# Side-chain replacements in a minibinder against a DUF1492 protein

The target is a DUF1492 domain-containing protein from Lachnospiraceae.

Target sequence: MDKNQIKQWLLRYRDGKKDVRRLEEELEELDEMQKNVRGVRYSDMPRGGRKKTDLSDYIVEIEKTQEKICAARYQRIKVFQEVKEAIEQLPTATEREVMSYRYLRLMEWEKISGKIDIDLRQIYRIHDKALKSIEKILKVVIECHH

Starting binder: SDRERRREELRAELQRILREFSREVREILENIDPSESYEEVLEKIRRVNRRFREKIHEAVAPYREELKRSQ

Structure prediction before any mutation:
Amino acid sequence: MDKNQIKQWLLRYRDGKKDVRRLEEELEELDEMQKNVRGVRYSDMPRGGRKKTDLSDYIVEIEKTQEKICAARYQRIKVFQEVKEAIEQLPTATEREVMSYRYLRLMEWEKISGKIDIDLRQIYRIHDKALKSIEKILKVVIECHH
Amino acid sequence: SDRERRREELRAELQRILREFSREVREILENIDPSESYEEVLEKIRRVNRRFREKIHEAVAPYREELKRSQ
Repeated sequence: MDKNQIKQWLLRYRDGKKDVRRLEEELEELDEMQKNVRGVRYSDMPRGGRKKTDLSDYIVEIEKTQEKICAARYQRIKVFQEVKEAIEQLPTATEREVMSYRYLRLMEWEKISGKIDIDLRQIYRIHDKALKSIEKILKVVIECHH
Repeated sequence: SDRERRREELRAELQRILREFSREVREILENIDPSESYEEVLEKIRRVNRRFREKIHEAVAPYREELKRSQ
């Protein structure tokens, strides 16, 4: 894996948060469509609906979205543990601290610099060193899954 | 008319049921205990869905006979 691939692997936790947010927005849109329930045909319950958006179809879409959110939240839990375990194997406390703030706490570099009182240039050096260590850690994990 | 009033009452009841359903499932999703398995949480959600489908079925049932007659 090259350095960019390792960074993308570590960013899976942040990206999963975006996925959950997107699905939650879809659910909010379905909830807003609830306002159209006034036009739903209860007296004409569909038998081949031209209206198509009857109450049962609406409920099915809500349930599908809720189950996708559940799956996405559990995927985030799994990804968090995988990223955390890789970071915990880093050889120095400073590497573990910088990478935890960046990839688990999702902090911007300038906030990390202020938090641990290390300048940005040194943080970038620590980050680069940590990426090389993560590469070795992930290489072992992949080979052991054979 | 009585028919319009009854349809409005049904619609209001269904909206109330749907709001409660959304709230209950959202609480499950926002309060996932990491020690619970995916299957355990999914089953919680599915139990809520089944209960609310039953409530919706019961709320609509009095109106089905009218629908059959108005064909």

All structures and binding effects here are computational predictions, not measurements.

## Step 1: p.Arg46Asn

Q: Is the p.Arg46Asn variant predicted to be a stronger binder, a weaker binder, or unchanged?

A: Much weaker. Arg46, in the binder's second helix, forms a salt bridge with target Glu67. Asparagine, short and neutral, presumably cannot stand in for it, and the variant finds no reliable placement. The starting design remains the template, the best design so far.

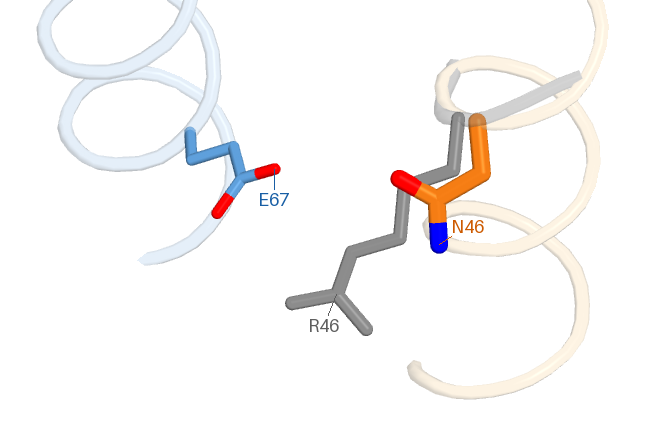
Binder p.Arg46Asn overlaid on the earlier pose near target Glu67, with the old side chain gray, the new orange and the target blue. The close-ups each come from a single predicted structure, whose polar contacts are dashed; the text goes by what most predictions agree on, which may be fewer bonds.

## Step 2: p.Ser22Lys/p.Leu29Glu

Q: Is the interaction likely to be reinforced by p.Ser22Lys/p.Leu29Glu?

A: No, it is predicted to be undermined. In the template's first helix, Ser22 grazes target Asp31 and Leu29 rests against target Ile69 and Cys70. A charge on that nonpolar patch may be costly, but the variant's placement is uncertain and neither replacement is tested alone.

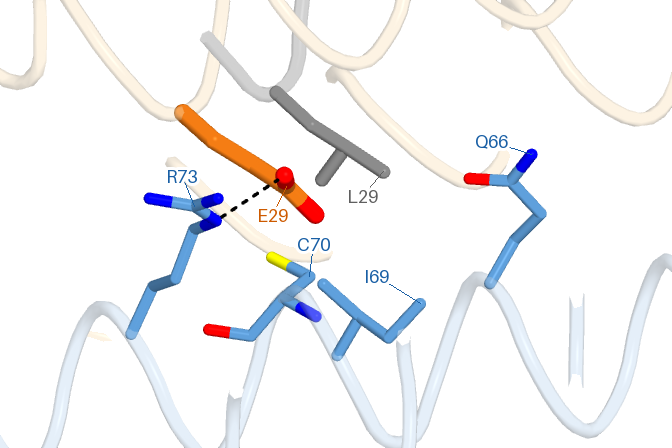
Binder p.Leu29Glu with target Gln66, Ile69, Cys70 and Arg73.

## Step 3: p.Leu14Thr/p.Tyr38Met

Q: How does the p.Leu14Thr/p.Tyr38Met variant bind compared with the template?

A: Much more tightly, by prediction, and it becomes the template. In the binder's first helix, Thr14 retains little of leucine's contact with target Leu55. In its second, Met38 keeps target Ala71 and Tyr74 but gives up Cys70.

Elsewhere, binder Leu42 picks up Cys70, and binder Arg11 and Asn49 gain hydrogen bonds to the target's Val37 backbone and Gln66, respectively. Packing on target Ile59 and Ile62 diminishes. The pair may let the helices settle more favorably.

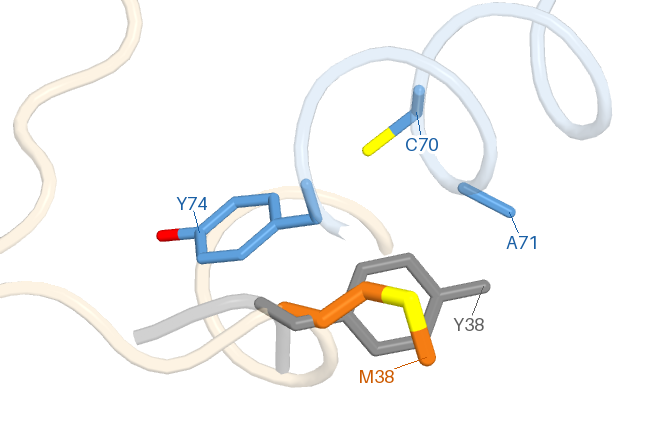
Binder p.Tyr38Met with target Cys70, Ala71 and Tyr74.

## Step 4: p.Arg11Trp/p.Arg46Tyr

Q: Where does p.Arg11Trp/p.Arg46Tyr belong: stronger, weaker, or no change?

A: Essentially no predicted change, so the template stays. Binder position 11 trades target Val37 and Arg38 for Asp31, and position 46 trades the Glu67 salt bridge for packing against target Tyr74. The binder sits differently, which may compensate for the missing bridge.

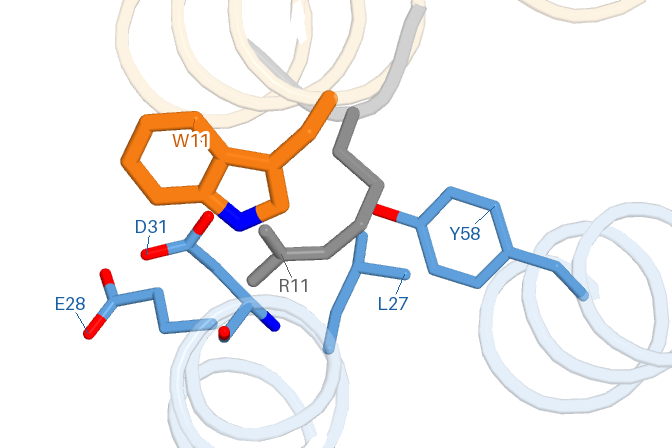
Binder p.Arg11Trp in the new pose, with target Leu27, Glu28, Asp31 and Tyr58.

## Step 5: p.Leu18Ala

Q: Is p.Leu18Ala likely to reinforce the interaction?

A: No, predicted binding is left about as is, and the template stands. Trimming this first-helix leucine removes most of its contact with target Gln34. Binder Ser22 gains a hydrogen bond to target Asp31 while binder Arg11 loses its own to Val37, so the changes may cancel.

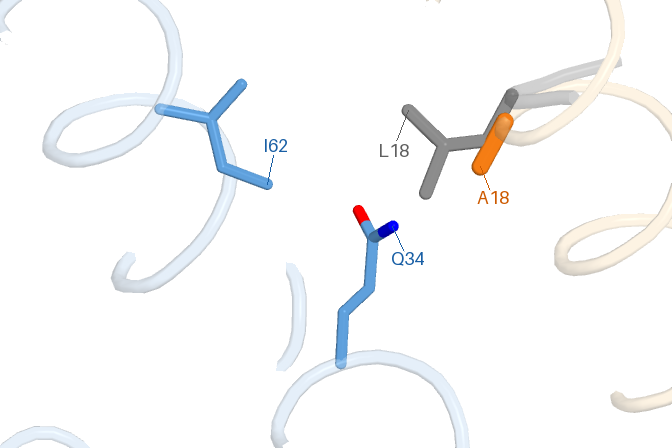
Binder p.Leu18Ala with target Gln34 and Ile62.

## Step 6: p.Ile45Met/p.Arg46Met

Q: How does binding with p.Ile45Met/p.Arg46Met compare with the template's?

A: It is predicted to be far weaker. The binder shifts, and position 45 on its second helix moves from target Cys70 to Arg73 and Ile77. Neighboring Met46 has no lasting partner, plausibly because methionine offers length without the charge that attracts target Glu67.

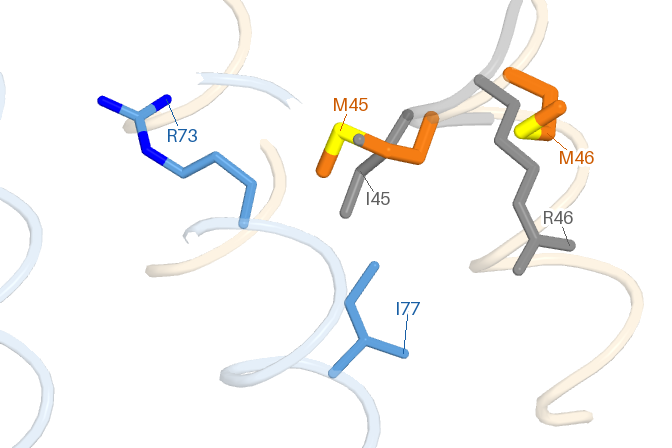
Binder p.Ile45Met/p.Arg46Met in the new pose, with target Arg73 and Ile77.

## Step 7: p.Ile32Trp/p.Arg46Lys

Q: Stronger, weaker, or no change: which fits p.Ile32Trp/p.Arg46Lys?

A: Far weaker in the model. Ile32, in the binder's loop, lies against target Arg73 and Tyr74. The variant docks differently, with neither new residue holding a contact. Lysine preserves the charge at 46, so either charge alone is insufficient or the bulky tryptophan does the damage, or both.

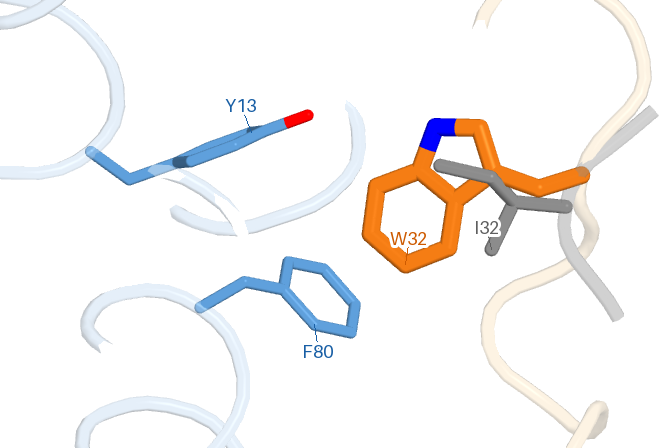
Binder p.Ile32Trp in the new pose, with target Tyr13 and Phe80.

## Step 8: p.Arg11Gln

Q: Should we expect p.Arg11Gln to reinforce the interaction?

A: No, predicted binding stays about level, and the template is kept. Glutamine removes a positive charge beside target Arg38 and hydrogen-bonds to the target backbone at Lys35 as well as Val37. Packing grows elsewhere too, so the contacts do not explain the absence of a gain.

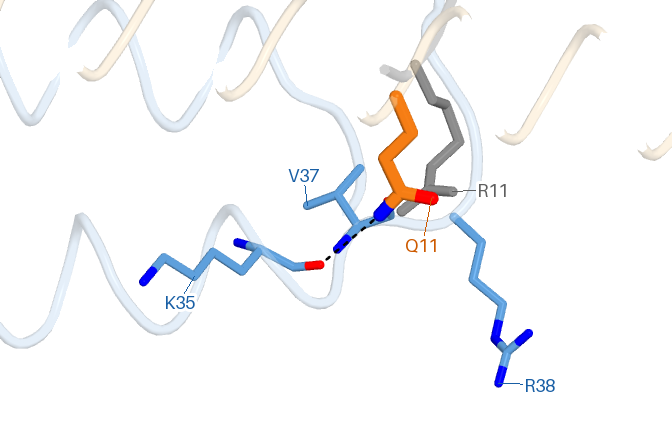
Binder p.Arg11Gln with target Lys35, Val37 and Arg38.

## Step 9: p.Met38Asn

Q: How well does the p.Met38Asn variant bind next to the template?

A: About equally well, as computed, and it is not adopted. Methionine's nonpolar contact with target Ala71 and Tyr74 gives way to packing and a backbone hydrogen bond with target Gln81. The binder has moved, so this says little about asparagine in the original site.

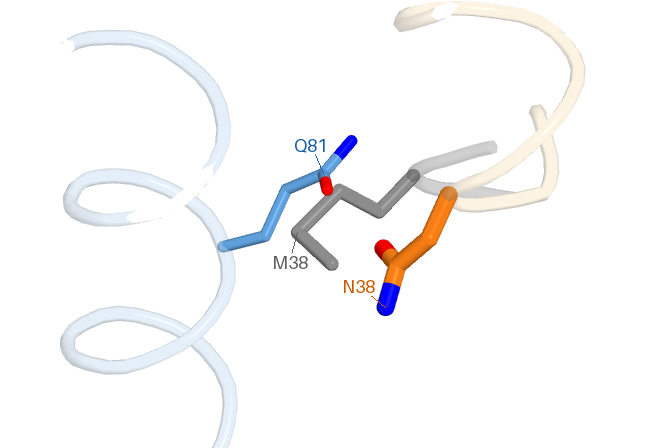
Binder p.Met38Asn in the new pose, with target Gln81.

## Step 10: p.Pro34Tyr

Q: Does p.Pro34Tyr give a stronger binder, a weaker one, or no change?

A: A stronger one, by prediction, and it becomes the template. Proline in the binder's loop meets target Ile77, and tyrosine reaches target Tyr74 as well. The larger ring probably covers more nonpolar surface, outweighing a lost contact between binder Val60 and target Tyr42.

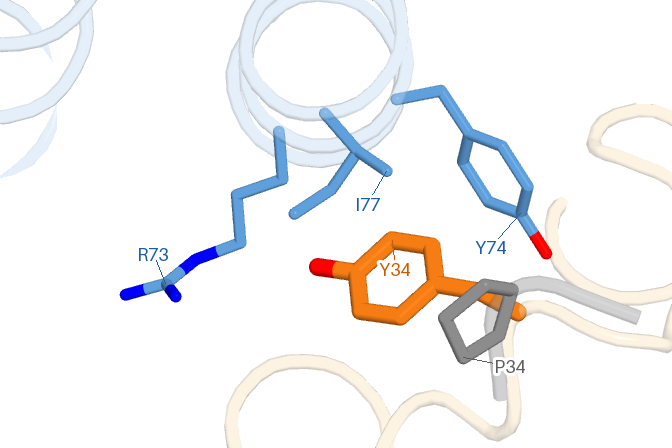
Binder p.Pro34Tyr with target Arg73, Tyr74 and Ile77.

## Step 11: p.Arg46Leu

Q: Is the interaction likely to be reinforced by p.Arg46Leu?

A: No, it is predicted to be severely undermined. Arginine both lies along target Glu67 and pairs with its charge. Leucine cannot form a salt bridge, and it makes no persistent contact in the repositioned binder.

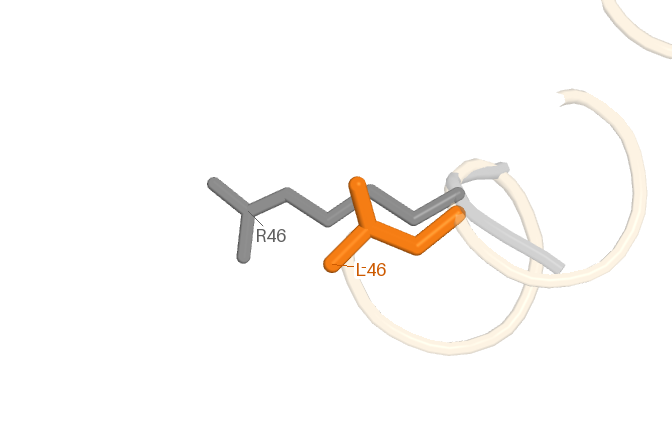
Binder p.Arg46Leu in the new pose, with no target residue near enough to draw.

## Step 12: p.Ile32His/p.Arg64Gln

Q: How does the p.Ile32His/p.Arg64Gln variant bind relative to the template?

A: Far more weakly in the model, with no dependable placement. Polar histidine may fit target Arg73 and Tyr74 less well than isoleucine. Shortening the binder's second-helix Arg64 may also cost its hydrogen bond to the target's Tyr42 backbone.

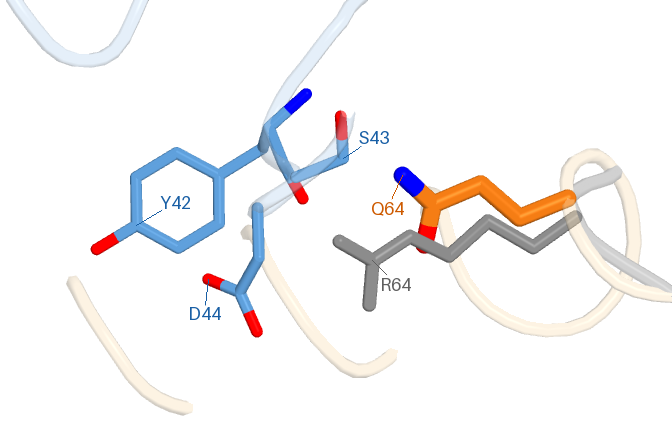
Binder p.Arg64Gln overlaid on the earlier pose, with target Tyr42, Ser43 and Asp44.

## Step 13: p.Arg11Tyr/p.Val41Thr

Q: Which bin takes p.Arg11Tyr/p.Val41Thr: stronger, weaker, or no change?

A: Stronger, by prediction, and both replacements enter the template. Binder position 11 moves its hydrogen bond from the target backbone at Val37 to Lys35, and lays an uncharged ring against target Arg38. Binder Glu8 now pairs with Arg38, and binder Gln15 hydrogen-bonds to target Gln34.

In the binder's second helix, Thr41 keeps valine's branched shape and its packing against target Cys70 and Tyr74, adding a hydrogen bond to the latter. Either replacement could account for the gain.

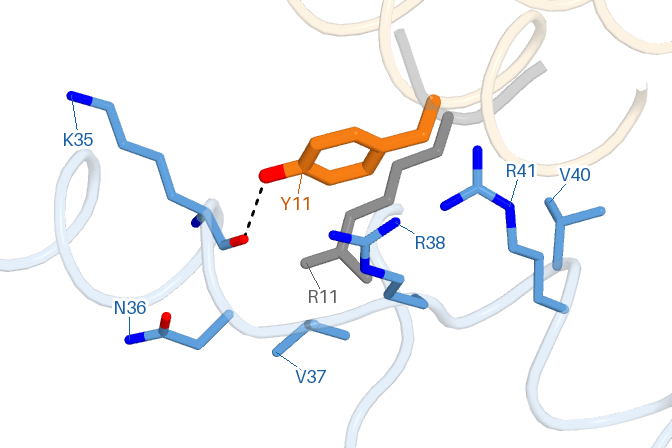
Binder p.Arg11Tyr with target residues including Lys35, Val37 and Arg38.

## Step 14: p.Arg7Lys/p.Leu18Asn

Q: Would p.Arg7Lys/p.Leu18Asn be expected to reinforce the interaction?

A: No, predicted binding drops sharply. The binder reorients, and its previously unengaged first-helix position 7 meets target Asp54 and Leu55, while position 18 leaves target Gln34 for Leu27 and Arg73. The new contacts include a salt bridge and a hydrogen bond, and do not themselves explain the loss.

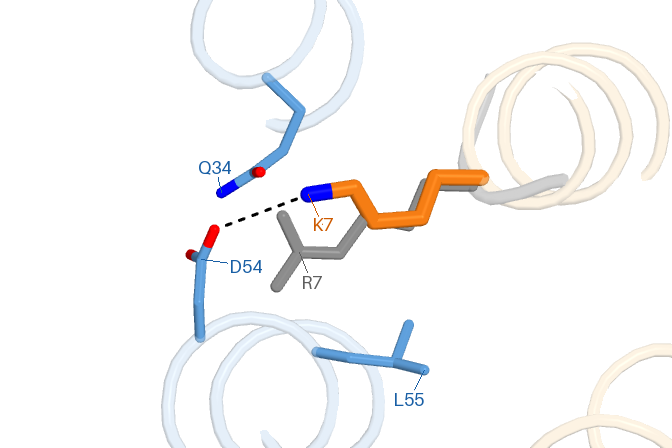
Binder p.Arg7Lys in the new pose, with target Gln34, Asp54 and Leu55.

## Step 15: p.Tyr11Arg/p.Arg53Trp

Q: How does the p.Tyr11Arg/p.Arg53Trp variant compare with the template?

A: It is predicted to bind far more weakly. In an altered pose, binder position 11 abandons target Lys35 and Arg38 for Tyr58 and a salt bridge with Asp31. Position 53, on the binder's second helix, goes from skimming target Glu63 to leaning on Glu67. Undoing Tyr11 may contribute, as may placing tryptophan against binder Arg46's usual partner.

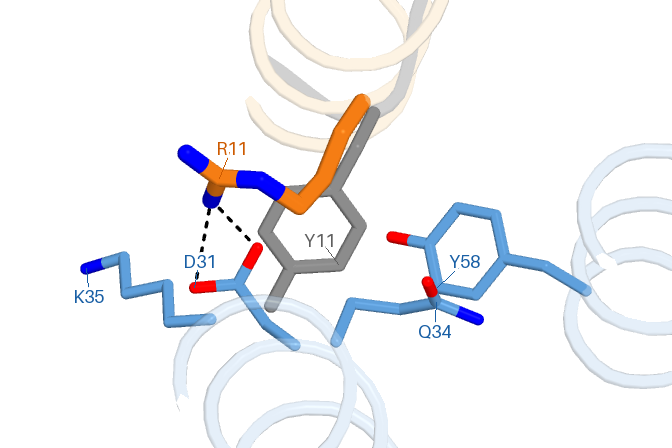
Binder p.Tyr11Arg in the new pose, with target Asp31, Gln34, Lys35 and Tyr58.

## Step 16: p.Met38Trp/p.Asn49Tyr

Q: Is the p.Met38Trp/p.Asn49Tyr variant stronger, weaker, or unchanged?

A: Much weaker, as computed, and no convincing pose emerges. In the template's second helix, Met38 meets target Ala71 and Tyr74, while Asn49 touches target Glu63 and hydrogen-bonds to Gln66. Large rings may crowd this face.

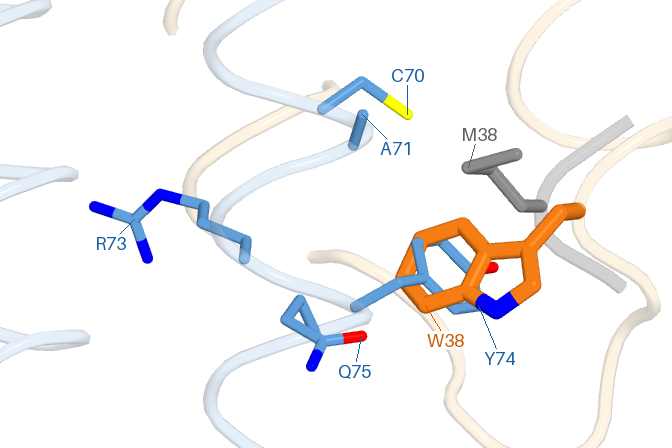
Binder p.Met38Trp overlaid on the earlier pose, with target residues including Cys70, Ala71 and Tyr74.

## Step 17: p.Met38Phe/p.Val60Gln

Q: Is p.Met38Phe/p.Val60Gln likely to reinforce the interaction?

A: No, predicted binding is about the same, and the template stays. Binder Phe38 adds target Cys70 to methionine's contacts, but binder Leu42 loses it, perhaps an even trade. Farther along that helix, Gln60 rests on target Val40 and Tyr42, where valine only brushes Val40.

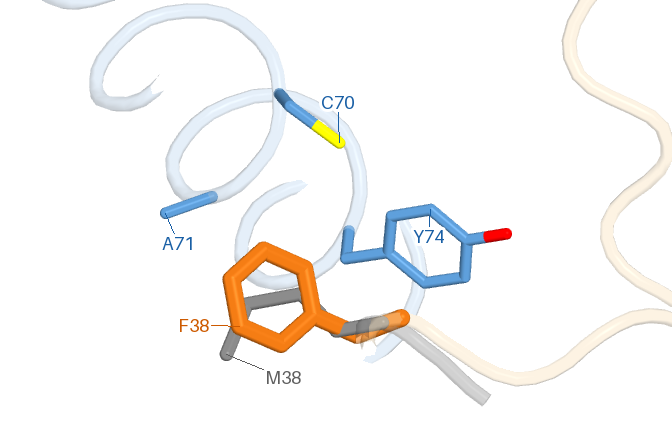
Binder p.Met38Phe with target Cys70, Ala71 and Tyr74.

## What this target wants

The best design comes from step 13 and carries p.Arg11Tyr/p.Leu14Thr/p.Pro34Tyr/p.Tyr38Met/p.Val41Thr. It is predicted to bind far better than the start, through a confidently modelled interface.

Final binder: SDRERRREELYAETQRILREFSREVREILENIDYSESMEETLEKIRRVNRRFREKIHEAVAPYREELKRSQ

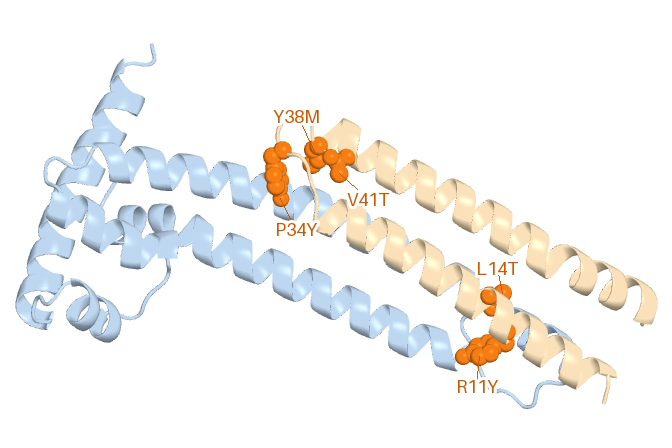
The final complex, with the target pale blue, the binder pale orange and the replaced side chains as orange spheres.

The predictions favor nonpolar cover for the target helix from Ile69 to Ile77, supplied by binder Leu29, Ile32, Tyr34, Met38, Leu42 and Ile45, with Thr41 adding a hydrogen bond. Only Tyr34 is shown to help on its own. Binder position 38 also appears to accept phenylalanine.

Beside that patch, they favor binder Arg46 opposite target Glu67, and small, polar Asn49 opposite target Gln66. On the binder's first helix, they favor Tyr11 against target Lys35 and Arg38, along with Thr14, although each arrives with a partner replacement.

Above all, the predictions argue against replacing binder Arg46: every such variant fares far worse, except one that breaks even in another pose. Paired replacements also suggest avoiding a charge at binder position 29, rings at 32, 49 or 53, and tryptophan at 38. New contacts that come with a different pose deserve caution, since no such variant improves predicted binding.